Target, GcrA cell cycle regulator from Hyphomicrobiales (possibly one domain of it): MTKPIESWKNTYTAPELAAKYGLTIDQARAVISSNGPSRHGCEIGATAFRNALKMRAARSARTPPGEGIPHP
Starting binder, a 93-residue minibinder: SELEEIIEFFEALSASLLSNFINIFEGKDIDPKFVNDVVKRISSILIENVAKLKKAAKSPKEFEEAKEEIIEEFINALERLNRWVEKKLKKAQ

The predicted pose of the binder on its target:
Amino acid sequence: MTKPIESWKNTYTAPELAAKYGLTIDQARAVISSNGPSRHGCEIGATAFRNALKMRAARSARTPPGEGIPHP
Amino acid sequence: SELEEIIEFFEALSASLLSNFINIFEGKDIDPKFVNDVVKRISSILIENVAKLKKAAKSPKEFEEAKEEIIEEFINALERLNRWVEKKLKKAQ
Repeated sequence: MTKPIESWKNTYTAPELAAKYGLTIDQARAVISSNGPSRHGCEIGATAFRNALKMRAARSARTPPGEGIPHP
Repeated sequence: SELEEIIEFFEALSASLLSNFINIFEGKDIDPKFVNDVVKRISSILIENVAKLKKAAKSPKEFEEAKEEIIEEFINALERLNRWVEKKLKKAQ
């Protein structure tokens, strides 16, 4: 049997980051790809990602649904 | 709509990487010109790929066929930028 994945030492796995920050697996994978491989980078990236989604959702709740202005 | 959801994803991932860079730069004495260049590069990647999505979205068939490739290209562009920044900071030492 091979040793466990070394994500505990240096990186996150996508399921681990997804569970911690309430992201989908695909979102977590993207954060790791663009922000990683360090755990610190992934944590900052995941926090900022989630905050960006929360701010978008809050603005949509104030703005009538339909045609929100897309952010370029 | 799915177009809006993907644009939100692009915006959130761009913000994610930008926050990572800001954290890294605050811990170091980085040339402001370089910081500005990095911000401009993230913005360009975002704007260009949102434009690709919007062009593809004019045809629902094209959108369904192209969206995954456009998403992958966007993620890859951010990853390459992150590694480029990483190399630049390493060589400055």

GcrA is a regulator of the bacterial cell cycle. The site used here lies mostly on the target's helices, with G36 in a loop. It has a nonpolar part, including A30, V31, F49, A52 and L53, and a more polar part made of S33, S34, N35 and H40. The exposed backbone of G36, G41 and G45 can also take part in hydrogen bonds, and R56 adds a positive charge at one edge.

The binder met this site with two of its helices. On helix 1, F9, A12 and L13 covered the nonpolar part, E8 and E11 faced the target's R56, and S16, N20 and N23 made hydrogen bonds in the polar part. On helix 3, I75 sat against A30, E79 bonded to S33, and N82 bonded to the backbone of S34 and G36. Every structure and every verdict on binding below was computed, and nothing was measured in a lab. Each step was compared with the current lead, which at first was the starting binder.

Step 1 was F9I/S16A, both on helix 1. The F9I/S16A variant binds the target much worse, probably, so the starting binder stayed the current lead. In that lead, F9 lay against the target's Q27, A30 and F49, while S16 bonded to N35 and to the backbone of G45 and also touched G45 and F49. The model could not place the variant reliably, so its new contacts can't be read. A likely reason is that isoleucine lacks the aromatic ring of F9 and alanine cannot make the side-chain hydrogen bonds of S16, but the two effects were not separated.

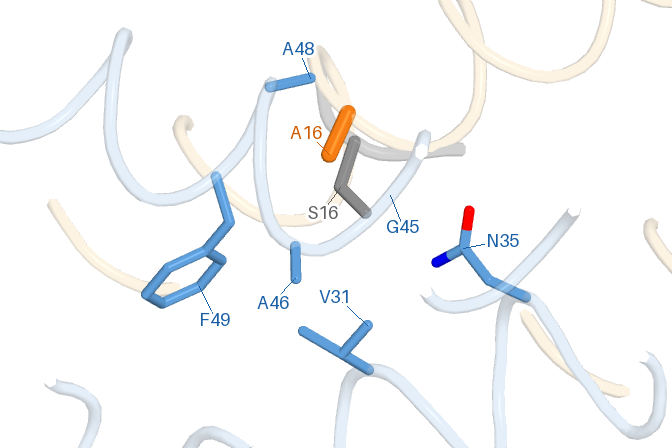
S16A, with the variant laid onto the earlier design's pose, near the target's V31, N35, G45, A46, A48 and F49 (old side chain gray, new one orange, target residues blue). Throughout, dashed lines are the polar contacts of just the one model drawn; the text goes by what most predictions agree on, which may be fewer bonds.

Step 2 was E79K/K87R, both on helix 3. In the E79K/K87R variant, predicted recognition of the target was better, and it became the current lead. E79 had made a hydrogen bond to the target's S33 and rested against it. K79 kept the packing but not the bond. Residue 87 had no steady contact with the target before or after, and its positive charge was retained. The contacts don't explain the gain, since the visible change was a lost bond, and neither mutation can be credited alone.

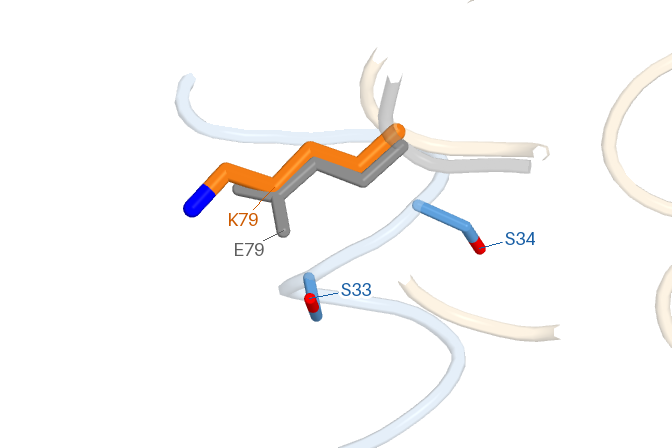
E79K beside the target's S33 and S34.

Step 3 was E8G, on helix 1. Per the model, E8G probably enhances recognition of the target, and it was carried forward as the current lead. E8 had packed against the target's R56. G8 has no side chain and only brushed L53 and R56, while the backbone of the binder's E4 gained a hydrogen bond to R56. That new bond may have made up for the lost glutamate, and E11 still held its salt bridge with the same arginine.

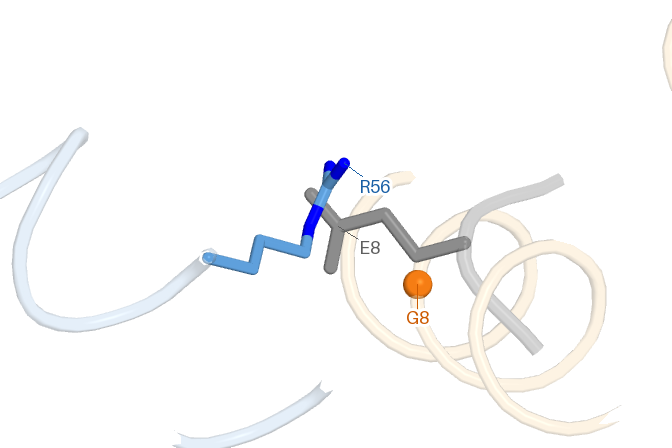
E8G beside the target's R56.

Step 4 was F9L/L17T, both on helix 1. In our computational screen, F9L/L17T was predicted to weaken binding by a large margin, and the current lead did not change. F9 had covered the target's Q27, A30 and F49, but L9 reached only F49. L17 had packed on N35, and T17 merely grazed it. Nearby, S16 lost its packing on F49 and N20 lost its bond to the backbone of N35, although N20 gained contact with I44 and L78 with S34. Leucine is nonpolar but has no aromatic ring, which probably left the area around F49 less well covered. The share due to L17T is unknown.

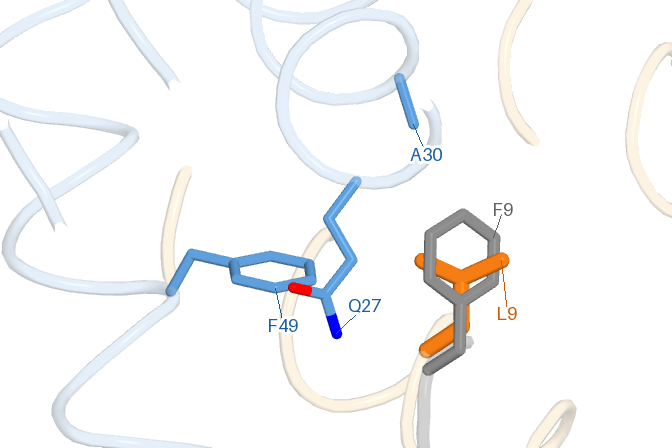
F9L beside the target's Q27, A30 and F49.

Step 5 was F9K/L13V, both on helix 1. The F9K/L13V variant binds the target much worse, probably, and was set aside. In the current lead, F9 and L13 sat side by side in the nonpolar part of the site, with L13 touching the target's A30, V31 and F49. The variant had no dependable predicted placement. Lysine would bring a charge to a largely nonpolar patch, and valine is smaller than leucine, so both changes plausibly hurt, in unknown proportion.

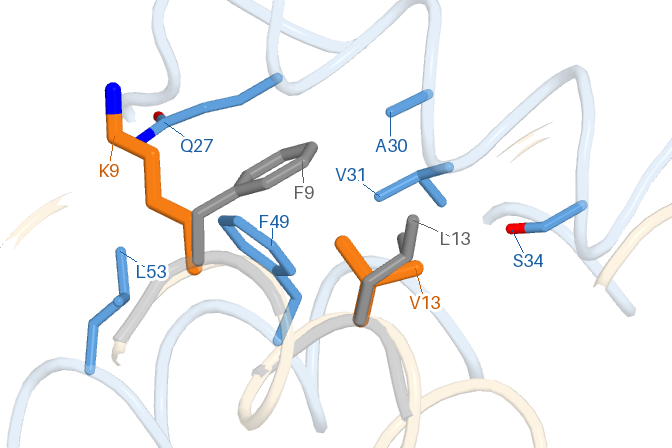
F9K and L13V, with the variant laid onto the earlier design's pose, near the target's Q27, A30, V31, S34, F49 and L53.

Step 6 was L78N, on helix 3. In the L78N variant, predicted recognition of the target was poorer, so the current lead stayed in place. Both L78 and N78 made only light contact with the target's S34. Elsewhere, N20 lost its hydrogen bond to the backbone of G41. Asparagine is polar and gave up leucine's nonpolar surface without gaining a bond to the target, which may account for the loss.

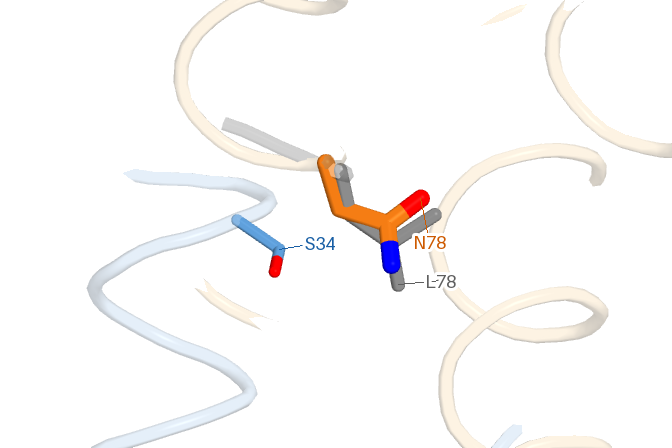
L78N beside the target's S34.

Step 7 was K79L, on helix 3. Per the model, K79L probably impairs recognition of the target, and K79 was kept in the current lead. K79 had lightly touched the target's S33 and S34, while L79 touched only S33. N20 lost its bond to the backbone of N35, even as it gained packing on I44 and the backbone of L17 gained a bond to N35. A nonpolar leucine is probably a poorer neighbor for these polar serines than a lysine.

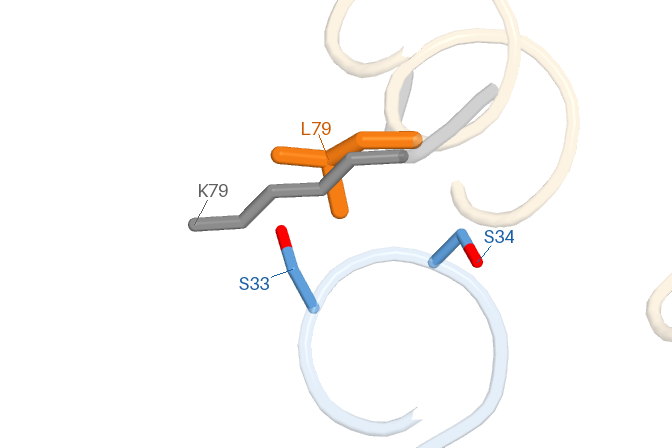
K79L beside the target's S33 and S34.

Step 8 was G8Y/S19D, both on helix 1. In our computational screen, G8Y/S19D was predicted to weaken binding by a large margin, so the current lead kept G8 and S19. Y8 packed on the target's R56, where G8 had barely reached, but the E4 backbone bond to that arginine was lost. S19 had grazed I44 and A48, and D19 came to rest against A48. A charged aspartate beside a nonpolar alanine is a likely cost, though the step doesn't show which mutation did more harm.

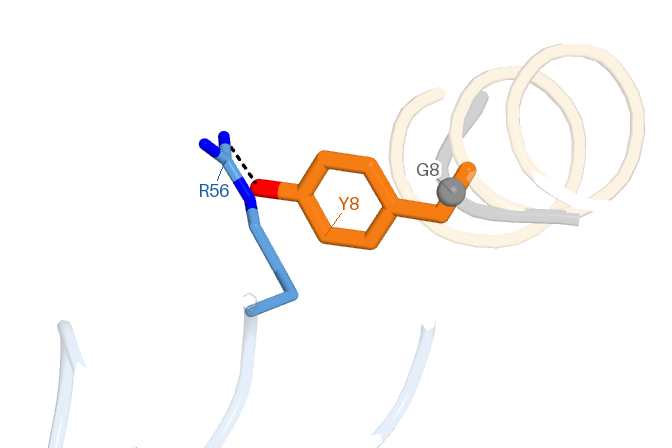
G8Y beside the target's R56.

Step 9 was L13Q/N23L, both on helix 1. The L13Q/N23L variant binds the target much worse, probably, and the current lead stood. L13 had packed on the target's A30, V31 and F49, while N23 had bonded to H40 and rested on I44. No reliable pose was predicted for the variant. Glutamine would put a polar group among nonpolar residues, and leucine could not replace the bond to H40, but the two effects cannot be told apart.

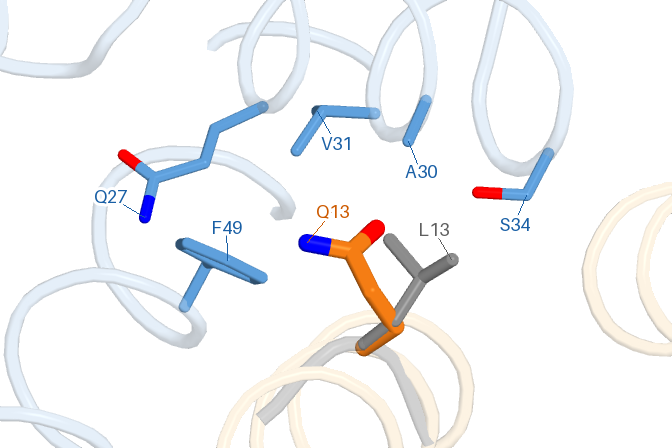
L13Q, with the variant laid onto the earlier design's pose, near the target's Q27, A30, V31, S34 and F49.

Step 10 was N20T, on helix 1. In the N20T variant, predicted recognition of the target was intact, about level with the current lead, which was retained. N20 had bonded to the target's N35 and to the backbone of N35 and G41. T20 still bonded to N35 and to the backbone of G41, and it exchanged the N35 backbone bond for one to the backbone of G45. Threonine is also polar and can form hydrogen bonds, which probably explains the even result.

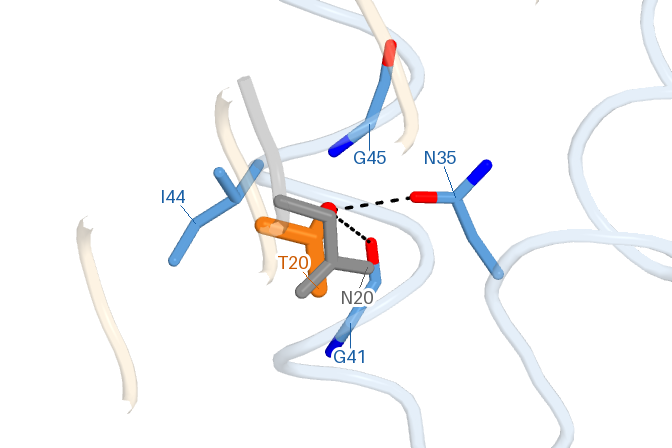
N20T beside the target's N35, G41, I44 and G45.

Step 11 was A12R/K79V, on helices 1 and 3. Per the model, A12R/K79V probably impairs recognition of the target severely, and the current lead was unchanged. The small A12 had packed on the target's F49 and L53, and K79 had lightly touched S33 and S34. The variant's position on the target could not be predicted with confidence. Arginine is large and charged, so it was probably a poor fit against two nonpolar residues. K79V may have added to the damage.

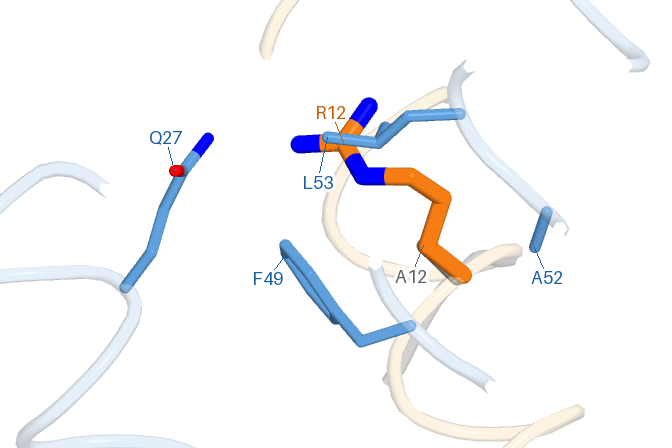
A12R, with the variant laid onto the earlier design's pose, near the target's Q27, F49, A52 and L53.

Step 12 was A15V/N23S, both on helix 1. In our computational screen, A15V/N23S was predicted to strengthen binding, and it became the current lead. A15 had only skimmed the target's A48 and A52, whereas V15 packed on A52. S23 kept N23's contact with I44 but lost the bond to H40, and L78 now packed on S34. The larger nonpolar side chain at 15 probably helped, but the pair was not split, so the effect of N23S remains open.

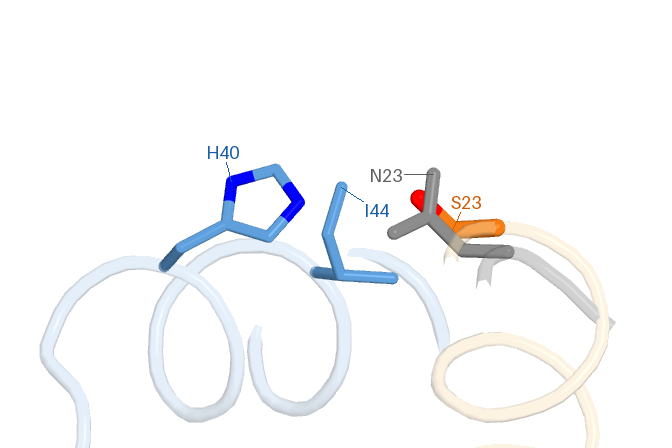
N23S beside the target's H40 and I44.

Step 13 was I75T, on helix 3. The I75T variant binds the target much worse, probably, and I75 stayed in the current lead. I75 had packed on the target's A30, while T75 had no steady contact with the target. L78 also lost its packing on S34. Threonine is smaller and more polar than isoleucine, so it probably could not supply the same nonpolar contact. As a single mutation, this result belongs to position 75 alone.

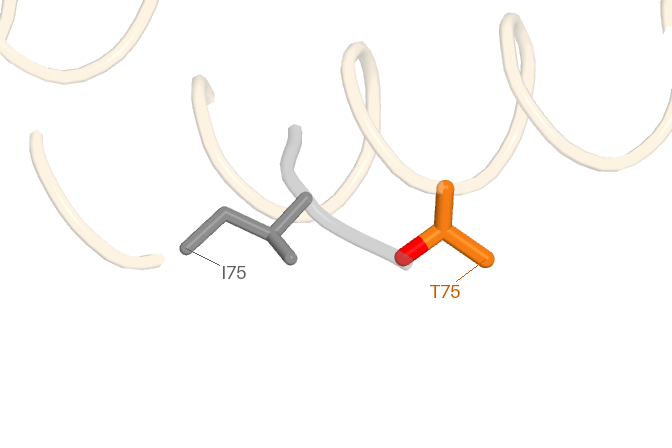
I75T, with the old binder laid onto the new pose and no target residue close enough to be drawn.

Step 14 was S19A/I24R, both on helix 1. In the S19A/I24R variant, predicted recognition of the target was better, and it took over as the current lead. A19 touched the target's I44 and A48 as lightly as S19 had. Residue 24 had no steady contact in either version, and S16 lost its bond to the backbone of G45. Nonpolar alanine may suit I44 and A48 slightly better than serine, but the contacts don't really account for the gain or show which mutation brought it.

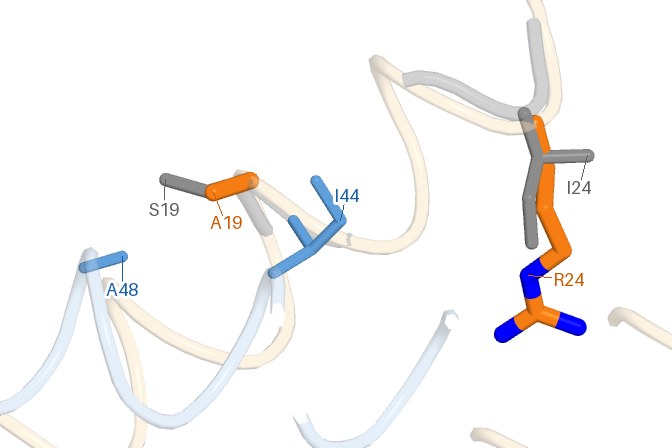
S19A and I24R near the target's I44 and A48.

Step 15 was I7V, on helix 1. Per the model, I7V probably leaves recognition of the target intact, at about the level of the current lead, which was kept. Neither I7 nor V7 had a steady contact with the target. The swap between two similar nonpolar side chains away from the main contacts probably had little to disturb.

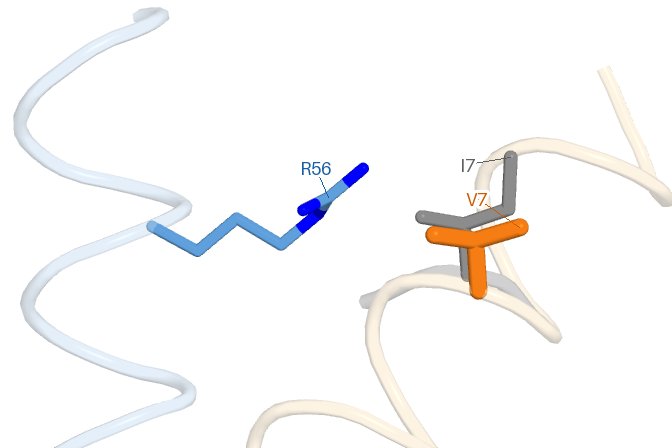
I7V, with the target's R56 drawn.

Step 16 was L13H/A19D, both on helix 1. In our computational screen, L13H/A19D was predicted to weaken binding by a large margin, so the current lead held. L13 had packed on the target's A30, V31 and F49, and A19 had brushed I44 and A48. The model gave no trustworthy pose for the variant. Histidine is more polar than leucine and aspartate is charged, so both probably suited their nonpolar surroundings poorly, with the blame unassigned.

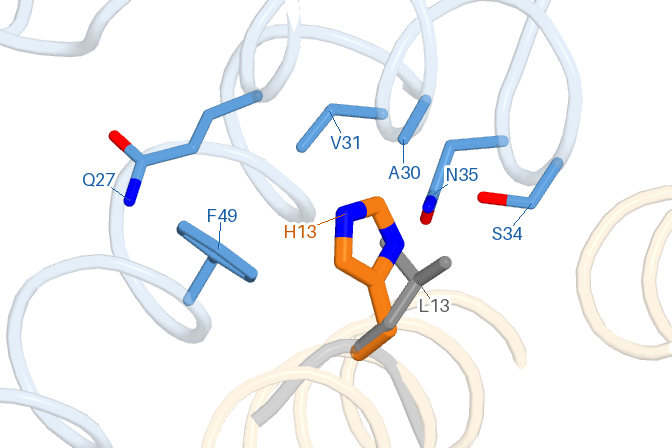
L13H, with the variant laid onto the earlier design's pose, near the target's Q27, A30, V31, S34, N35 and F49.

The best design overall was therefore the one from step 14, which carries E79K/K87R, E8G, A15V/N23S and S19A/I24R. It was predicted to bind far better than the starting binder, with a confident computed interface.

Final binder: SELEEIIGFFEALSVSLLANFISRFEGKDIDPKFVNDVVKRISSILIENVAKLKKAAKSPKEFEEAKEEIIEEFINALKRLNRWVERKLKKAQ

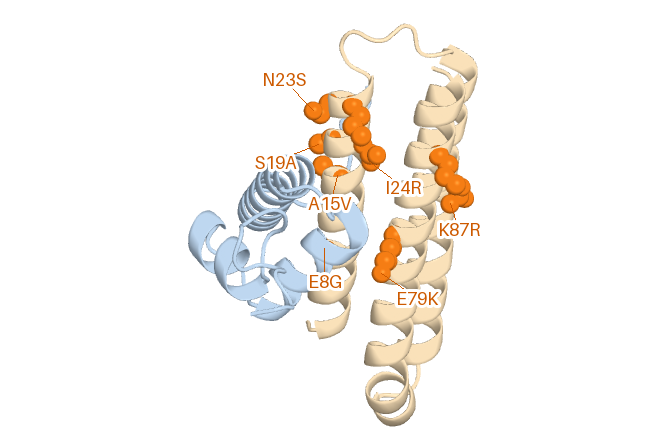
The whole final complex, with the target in pale blue, the binder in pale orange and the side chains that differ from the start as orange spheres.

What this target seems to want is a nonpolar core on the binder with polar contacts beside it. The predictions favor phenylalanine at 9, against A30 and F49, and leucine at 13, against A30, V31 and F49. Every replacement tried at either position came out far worse, though always with a second mutation. I75 has the clearest support, because I75T alone was far worse. A12 probably needs to stay small and nonpolar against F49 and L53, and a valine at 15 looks useful against A52, but both of these rest on paired mutations.

Around N35 and G41, position 20 needs a polar side chain that can form hydrogen bonds, and asparagine and threonine were predicted to do about equally well. S16 and N82 also bond in the polar part of the site in the final model, although S16 was tested only in a pair and N82 not at all. On helix 3, the predictions favor leucine over asparagine at 78 and lysine over leucine at 79. Near R56, glycine at 8 was preferred to glutamate, while the E4 backbone and E11 held the arginine.

The predictions advise against polar or charged side chains facing A30, V31 and F49, and, more tentatively, against aspartate at 19 near I44 and A48. They also warn against judging a mutation by its hydrogen bonds alone, since steps 2, 12 and 14 each lost one and were still predicted to improve binding.